# An antibody Fv against a LexA repressor DNA-binding domain

A surface rich in lysine and arginine poses a chemical problem for a binder. These side chains are flexible and well solvated, so contacts with them must repay the cost of displacing water, while any nonpolar groups among them need partners of matching shape. The target here, a LexA repressor DNA-binding domain-containing protein from an unclassified Ammoniphilus, presented such a surface to an antibody Fv.

Target sequence: MKSLSLSKGEIKRQKILGAVVSFVQTNEGSPTVQNIMEITGIRSFNTVSRHLKTLQQEGFLEWEPGANGRITVLDNIQ

Starting Fv: VH: EVQLVESGGGLVQPGGSLRLSCAASGYTIYDLENHWVRQAPGKGLEWVARVDPKFGETSYNQKFKGRFTLSVDNSKNTAYLQMNSLRAEDTAVYYCARIPFDWWGQGTLVTVSS VL: DIQMTQSPSSLSASVGDRVTITCRSSQSITDDDNIPTPHWYQQKPGKAPKLLIYTTDILQSGVPSRFSGSGSGTDFTLTISSLQPEDFATYFCSQEYDGVTTFGQGTKVEIK

The two are predicted to dock like this:
């Protein structure tokens, strides 16, 4: 029987989404990829970028790709 | 506008040293990984090194075995590649770039020859 | 160390052709978080490389939509759906693993 636990990628995506949501609630504008790396402790720019793309595909946010691309949190998760 | 400008290339004798500069504008170099990539005449791209200043992490292509050192001076918004014990096979155009390689400098030519 | 093998080393095609370049990584996937995320670049003679695609399939701003990337595991492709005269260039892939970046050897695309 396979575990129903979250994969490493799913755990990281939850951390990234939480960082983005918290950032936009407490700051003007959206976080950069570097801001997300600092908040989450994820040390790879490319890993954060890949997970942002997945979060967009899953409908949690929209992201303009790139180092300083705008992130818009979508309300369909609540 | 983002710009990266390399300088410090030139002719150097084998065994010599050279310090390359990569001056950034339009962003803070401390905020993003800085990378160096070289290209020998008529050849492909070869990654040299990276630094992530905020995490204090560096990585080097092991081919160069401690001969090269990458650093960042945040007060000058500039990265430096110190190259020691240069050899003829180090002759190349040296580019700096930032993660995710969306911006590259124009390159600076290093020629190692007697 | 990761090795990146591109194929073909060169190709010649006509304007309007569909062109596919492949890149194979020597590193196997170990879990969801270690998925190879290759970048693709275009380089014209005497110029610095230009980013086309990053992390497999993310198209860089300002790059025409005829360029696309795909792949998984160790096999990745760059596709030009309708080759244009300005697409004459050399194309490179790269991959990062454990802080180290490795480039493929390049693919030269010539327009007939």
């Amino acid at each position: 029987m396979k575990s129903l636990s979250l994969s490493k990628g799913e755990i990281k995506r939850q951390k990234i989404l939480g960082a983005v949501v918290s950032f936009v609630q407490t700051n003007e504008g959206s976080p950069t990829v570097q801001n997300i790396m600092e908040i989450t402790g994820i040390r790879s720019f490319n890993t954060v970028s890949r997970h942002l793309k997945t979060l967009q595909q899953e409908g949690f946010l929209e992201w303009e790709p790139g180092a300083n691309g705008r992130i818009t949190v979508l309300d369909n998760i609540q | 506008e983002v710009q990266l400008v390399e300088s410090g290339g030139g002719l150097v004798q084998p065994g010599g040293s050279l310090r390359l500069s990569c001056a950034a504008s339009g962003y803070t170099i401390y905020d993003l990984e800085n990378h160096w990539v070289r290209q020998a005449p008529g050849k492909g791209l070869e990654w040299v090194a990276r630094v992530d200043p905020k995490f204090g992490e560096t990585s080097y292509n092991q081919k160069f075995k401690g001969r090269f050192t990458l650093s960042v001076d945040n007060s000058k918004n500039t990265a430096y590649l110190q190259m020691n014990s240069l050899r003829a096979e180090d002759t190349a155009v040296y580019y700096c770039a930032r993660i995710p390689f969306d911006w590259w400098g124009q390159g600076t030519l290093v020629t190692v020859s007697s | 160390d990761i090795q990146m093998t591109q194929s073909p080393s060169s190709l010649s095609a006509s304007v309007g052709d569909r062109v596919t370049i492949t890149c194979r990584s020597s590193q196997s996937i170990t879990d969801d978080d270690n998925i190879p995320t290759p970048h693709w670049y275009q380089q014209k003679p005497g110029k610095a490389p230009k980013l086309l695609i990053y992390t497999t399939d993310i198209l860089q701003s300002g790059v025409p939509s005829r360029f696309s990337g795909s792949g998984s595991g160790t096999d990745f492709t760059l596709t030009i759906s309708s080759l244009q005269p300005e697409d004459f260039a050399t194309y490179f892939c790269s991959q990062e693993y454990d802080g180290v970046t490795t480039f493929g050897q390049g693919t030269k695309v010539e327009i007939k």

All structures and effects described here are unverified predictions from a structural model, not measurements. Binder residues carry the prefix HC (heavy chain) or LC (light chain), and unprefixed residues belong to the target. Numbering is sequential along each chain and follows no antibody scheme. Each design was made from, and compared with, the best design so far, called the template.

## The CDR3 loops and CDR-L1

With HC I99Y, in CDR-H3, the predicted association with the target deteriorated sharply. The isoleucine had packed against F45, an aromatic residue on a target helix, but with tyrosine the model found no reliable binding arrangement. The larger, hydroxyl-bearing ring may not have fitted the space available.

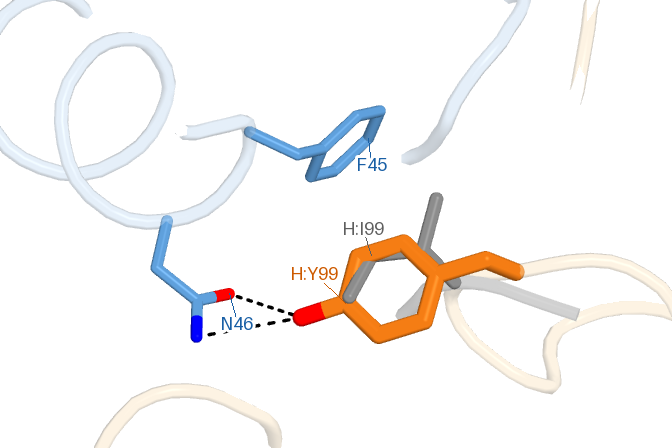
HC I99Y is shown beside target F45 and N46, with the old side chain in gray, the new one in orange and target residues in blue. The close-ups each come from a single predicted structure, whose polar contacts are dashed; the text counts only contacts that most of the models share.

When LC E96T was present in CDR-L3, the binder's modelled hold loosened. Glutamate and threonine both only grazed N46, so the local contacts did not explain the result. Elsewhere, a backbone hydrogen bond between LC D33 and R50 disappeared. Removing a negative charge near a basic surface may also have contributed.

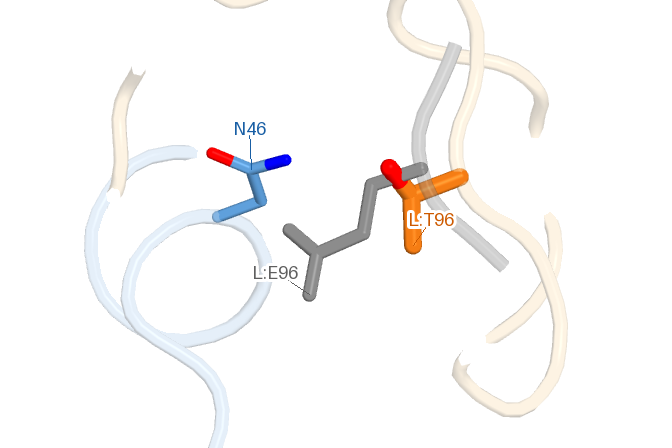
LC E96T is shown with target N46.

As for LC D33W, in CDR-L1, predicted binding stayed about where it was. The aspartate had formed salt bridges with K12 and R50 and a hydrogen bond to H51. Tryptophan gave up the salt bridges but lay against G9, K12, I16, I42, T47 and H51, with backbone hydrogen bonds to R50 and H51. Broad packing apparently compensated for the lost charge pairing. The starting design remained the template.

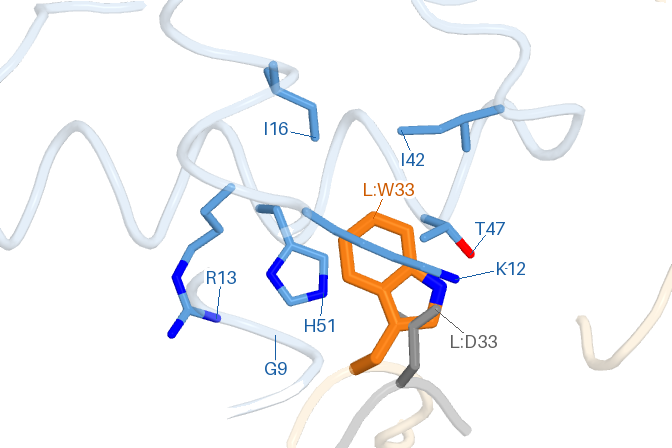
LC D33W is shown among target G9, K12, R13, I16, I42, T47 and H51.

## The heavy-chain face

HC L32V, in CDR-H1, gave what was likely a poorer binder than the template. Leucine had rested on F45 and A67, whereas valine, one carbon shorter, only brushed Q34 and A67. Hydrogen bonds from LC D32 to S7 and from LC D33 to R50 were also lost. Valine was nonpolar, but apparently lacked the necessary reach.

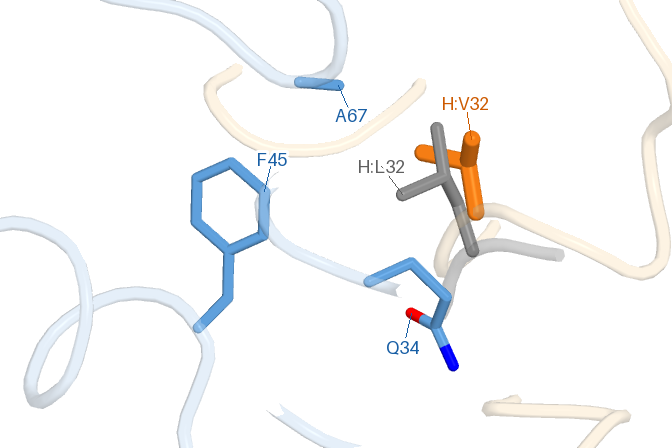
HC L32V is shown with target Q34, F45 and A67.

Once HC F55D was in CDR-H2, the expected affinity was far lower. The phenylalanine ring had packed against M37 and R43, and the aspartate variant had no dependable pose. Aspartate could in principle pair with arginine, but it offered little nonpolar surface and would have brought a negative charge near E38.

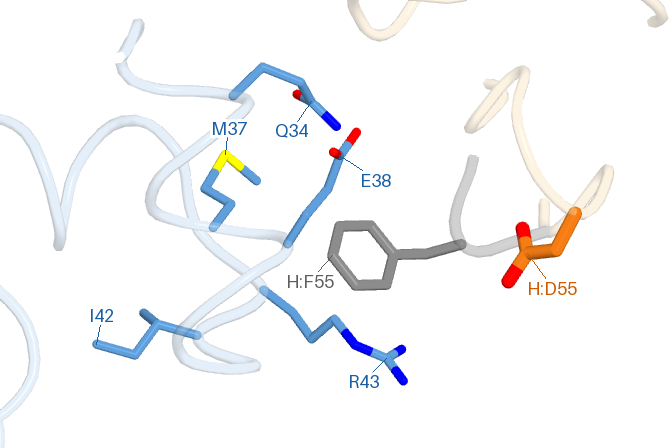
HC F55D, laid onto the template's pose, is shown with target Q34, M37, E38, I42 and R43.

With HC I99L, association appeared to weaken in the model. Leucine still packed against F45, but the backbone hydrogen bonds linking LC D32 and LC D33 to R50 were lost. Moving a branch point may have been enough to alter how the Fv sat. Together with the tyrosine result, this suggested a position sensitive to shape.

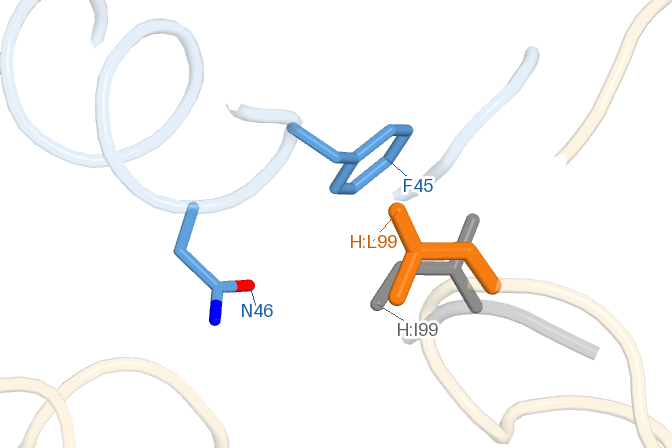
HC I99L is shown beside target F45 and N46.

Given HC L32P, the binder's predicted grip slackened. Proline left F45 and A67 and settled against Q34, as did the neighboring HC D31. These contacts with a polar residue apparently did not replace the nonpolar ones made by leucine.

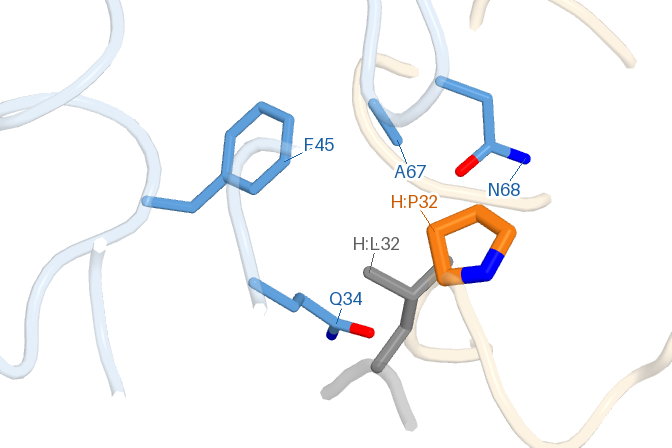
HC L32P is shown with target Q34, F45, A67 and N68.

In the case of HC L32W, computed binding got worse. Tryptophan touched A67 and N68 but missed F45. Other packing contacts also disappeared, including HC F55 against M37 and LC Y54 against P65. Extra bulk thus failed to reproduce the fit of leucine and may have disturbed the wider interface.

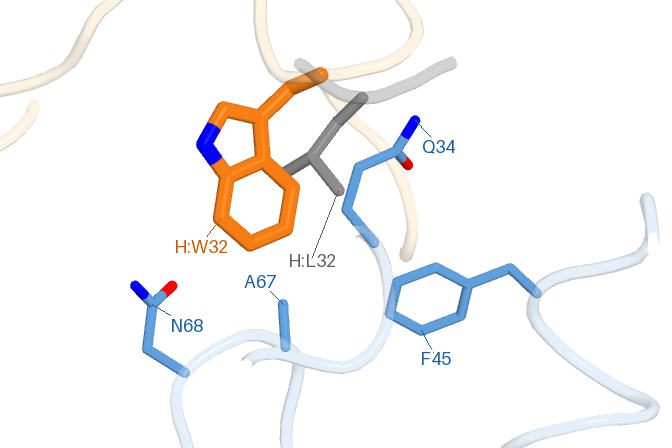
HC L32W is shown with target Q34, F45, A67 and N68.

HC F55T produced what was likely a much poorer binder than the template. As with aspartate, the model could not place the Fv with confidence. Because threonine is neutral, charge repulsion could not account for both results. The simpler inference was that both small, polar residues lacked the broad face that phenylalanine laid against M37 and R43.

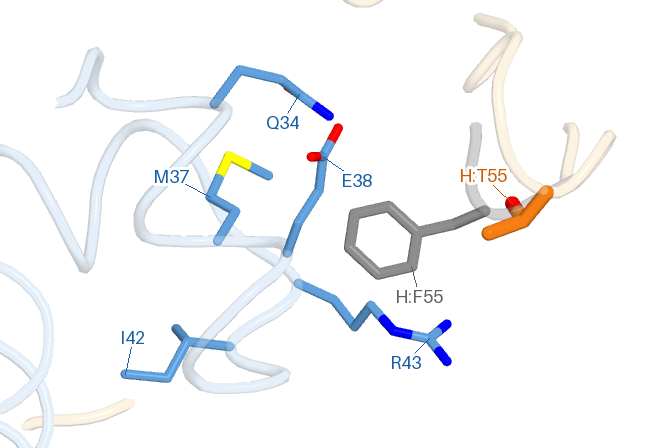
HC F55T, laid onto the template's pose, is shown with target Q34, M37, E38, I42 and R43.

After HC L32T was introduced, predicted affinity was lower. Threonine made only glancing contact with Q34, the pose shifted, and CDR-L1 lost contacts with S7, K12 and R50. Every replacement tried for this leucine had given up F45, suggesting that its length and shape helped seat the starting design. The template was still unchanged.

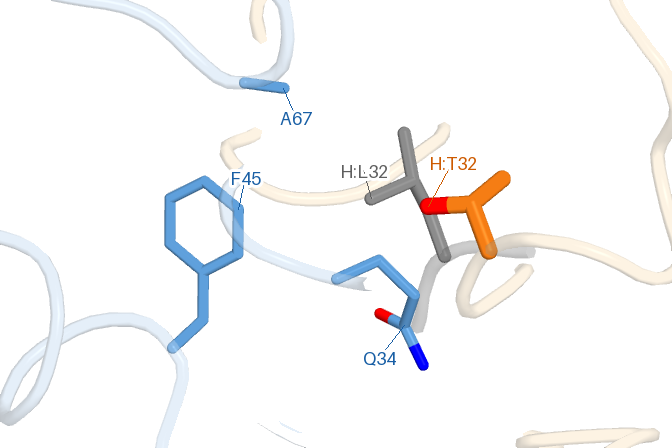
HC L32T is shown with target Q34, F45 and A67.

## The light-chain face

With LC G99Y, in CDR-L3, the predicted association improved. Glycine had made no consistent contact, whereas tyrosine packed against the target loop residues R43 and S44. An aromatic ring suits the flat guanidinium group and aliphatic stem of arginine, and here it probably filled unused space.

Around it, LC E96 gained packing against N46, HC F55 reached E38, and LC N34 formed a hydrogen bond to R50, although LC D32 lost its backbone bond to that arginine. This design became the template.

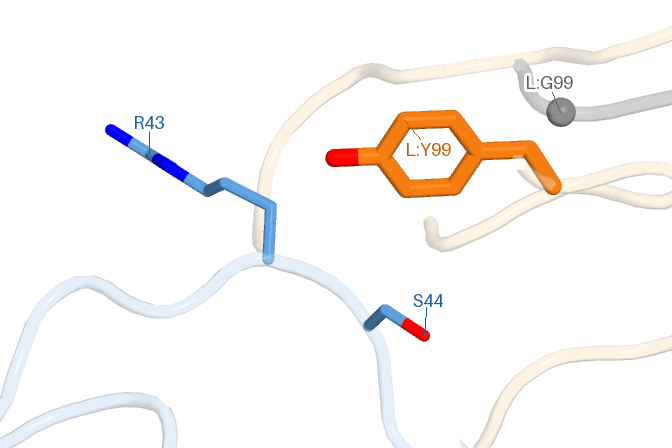
LC G99Y is shown beside target R43 and S44.

When LC I35P was present in CDR-L1, the modelled hold loosened greatly. Isoleucine had only skimmed R50, and proline only skimmed S44, N46 and T47. However, LC D32 lost a salt bridge with R13, and LC D33 no longer packed against K12. Proline restricts the backbone and lacks an amide hydrogen, so it may have distorted the loop that presented these aspartates.

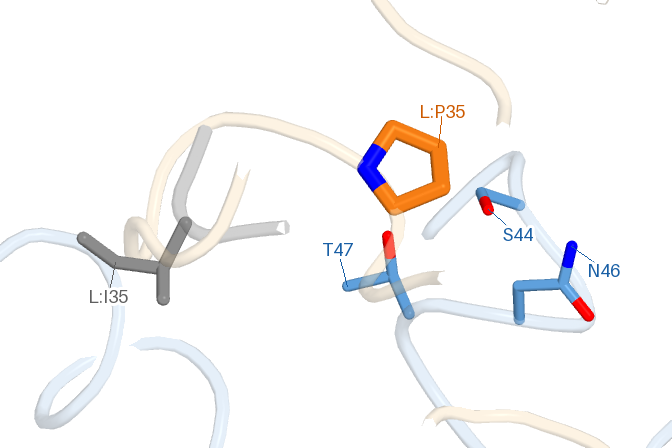
LC I35P is shown with target S44, N46 and T47, with the template laid onto the new pose.

As for LC D57E, in CDR-L2, computed binding was essentially unchanged. Glutamate preserved the salt bridge with K53 and added packing against it, while the hydrogen bond from LC N34 to R50 was lost. The flexible lysine seemed able to accommodate either length of acid. The template kept its aspartate.

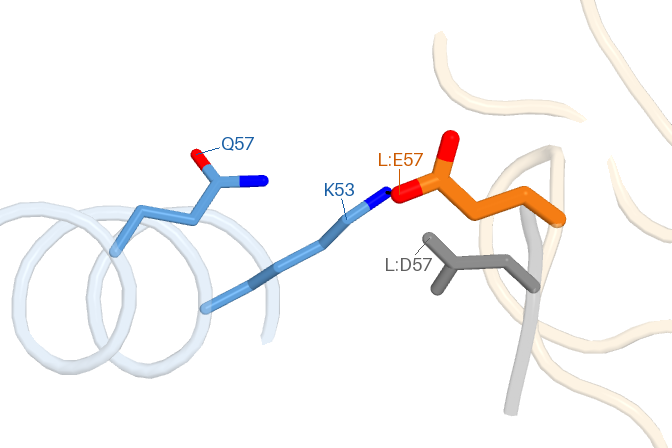
LC D57E is shown with target K53 and Q57.

LC I58L, the next position along CDR-L2, gave a binder likely on par with the template. Isoleucine had packed against P65, and leucine touched both P65 and W63. The additional contact brought no evident benefit, and the mutation was not carried forward.

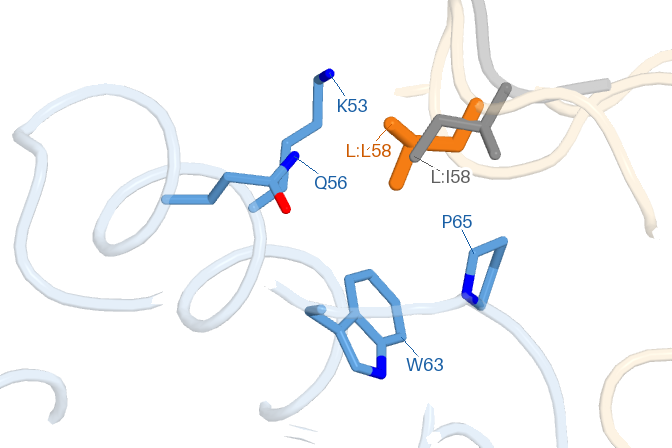
LC I58L is shown with target K53, Q56, W63 and P65.

Once LC D32L was in CDR-L1, the expected affinity fell. In this template the aspartate formed hydrogen bonds with S7 and the backbone of G9, as well as a salt bridge with R13. Leucine could supply none of these and found no stable contact, and the neighboring LC D33 lost its hydrogen bond to H51. A carboxylate evidently suited this spot, where the start of a helix and an arginine both offered hydrogen-bond donors.

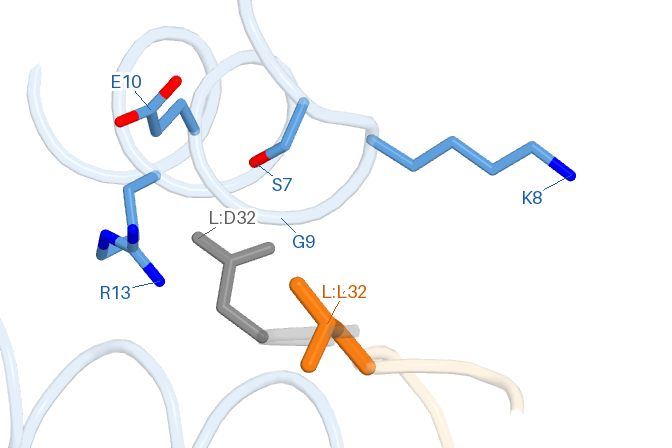
LC D32L is shown with target S7, K8, G9, E10 and R13.

## The surroundings of K53 and F45

With LC T37D, in CDR-L1, association was predicted to strengthen. Aspartate kept the packing that threonine had made against R50 and added a salt bridge with K53. LC T55 also gained a hydrogen bond to K53, and LC D31 packed against K8, although LC N34 lost its bond to R50. The likely advantage was a negative charge placed between two basic residues on one face of a helix. This design, which retained LC G99Y, became the template.

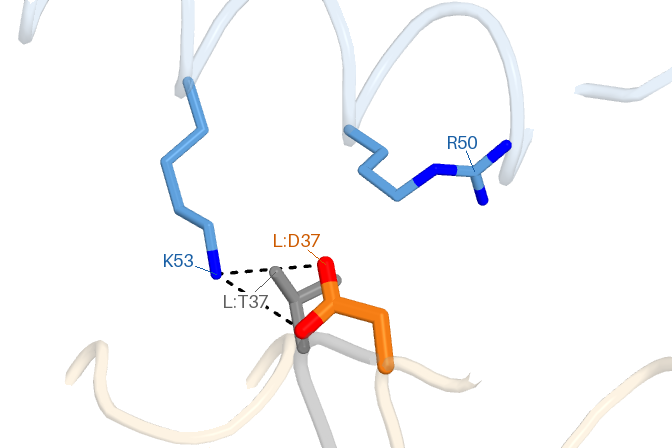
LC T37D is shown with target R50 and K53.

Given HC P100Y, in CDR-H3, the binder's computed hold weakened. Tyrosine maintained the contact with F45 and also reached G66, but the hydrogen bond from LC T55 to K53 was lost. The compact proline may have supported a loop shape that tyrosine could not, though the contacts alone did not establish this. The mutation was discarded.

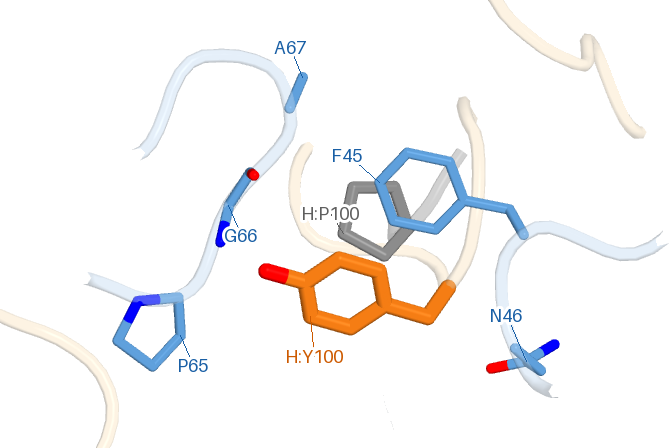
HC P100Y is shown with target F45, N46, P65, G66 and A67.

When LC I58L was tried on the newer template, predicted binding again stayed about level. Both isomers packed against K53 and P65, suggesting that branching mattered little at this position. Isoleucine was retained.

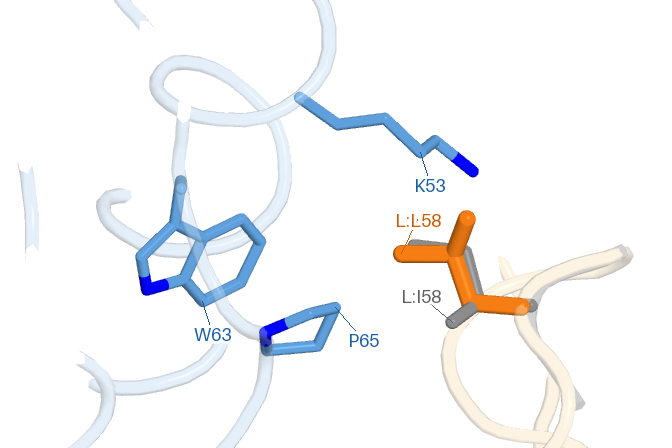
LC I58L is shown with target K53, W63 and P65.

## The assembled interface

The best design overall carried LC T37D+LC G99Y. It was predicted to bind far better than the starting Fv, and its interface was modelled with confidence.

Resulting Fv: VH: EVQLVESGGGLVQPGGSLRLSCAASGYTIYDLENHWVRQAPGKGLEWVARVDPKFGETSYNQKFKGRFTLSVDNSKNTAYLQMNSLRAEDTAVYYCARIPFDWWGQGTLVTVSS VL: DIQMTQSPSSLSASVGDRVTITCRSSQSITDDDNIPDPHWYQQKPGKAPKLLIYTTDILQSGVPSRFSGSGSGTDFTLTISSLQPEDFATYFCSQEYDYVTTFGQGTKVEIK

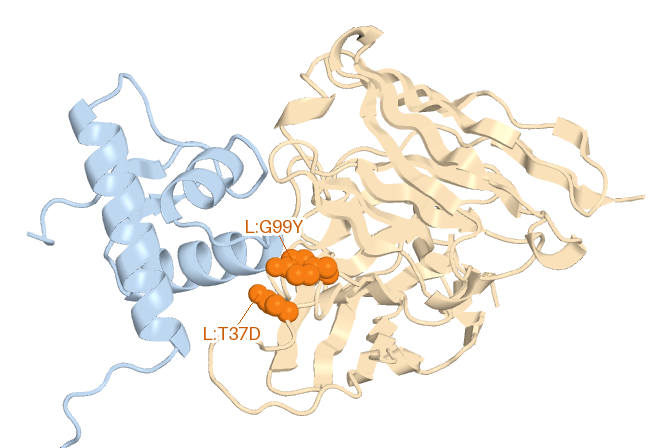
The whole complex is shown with the target in pale blue, the binder in pale orange and the side chains that differ from the start as orange spheres.

On the heavy chain, the predictions favored closely fitted nonpolar residues: HC I99 and HC P100 against F45, and the ring of HC F55 against M37, E38 and R43. Leucine was preferred at HC 32, although in the best design it packed only against A67. HC K54 and HC E57 added salt bridges with E38 and R43, but were never varied.

On the light chain, the predictions favored acids facing the basic helices, notably LC D32 at S7, G9 and R13, and LC D37 at R50 and K53. LC D31 paired with K8 and LC D33 with K12, though tryptophan served about as well at LC 33. Tyrosine at LC 99 covered R43 and S44, LC E96 hydrogen-bonded to S44 and N46, and the untested LC Y54 lay against S49, W63 and P65. Either acid suited LC 57, and either isoleucine or leucine suited LC 58.

The changes to avoid, according to the model, were above all small polar residues at HC 55, tyrosine at HC 99 and proline at LC 35, followed by reshaping the other side chains near F45 or removing the acids at LC 32 and LC 96. The predictions favored adding aromatic packing or complementary charge where the target offered a partner, while leaving the fitted contacts and loop shapes intact.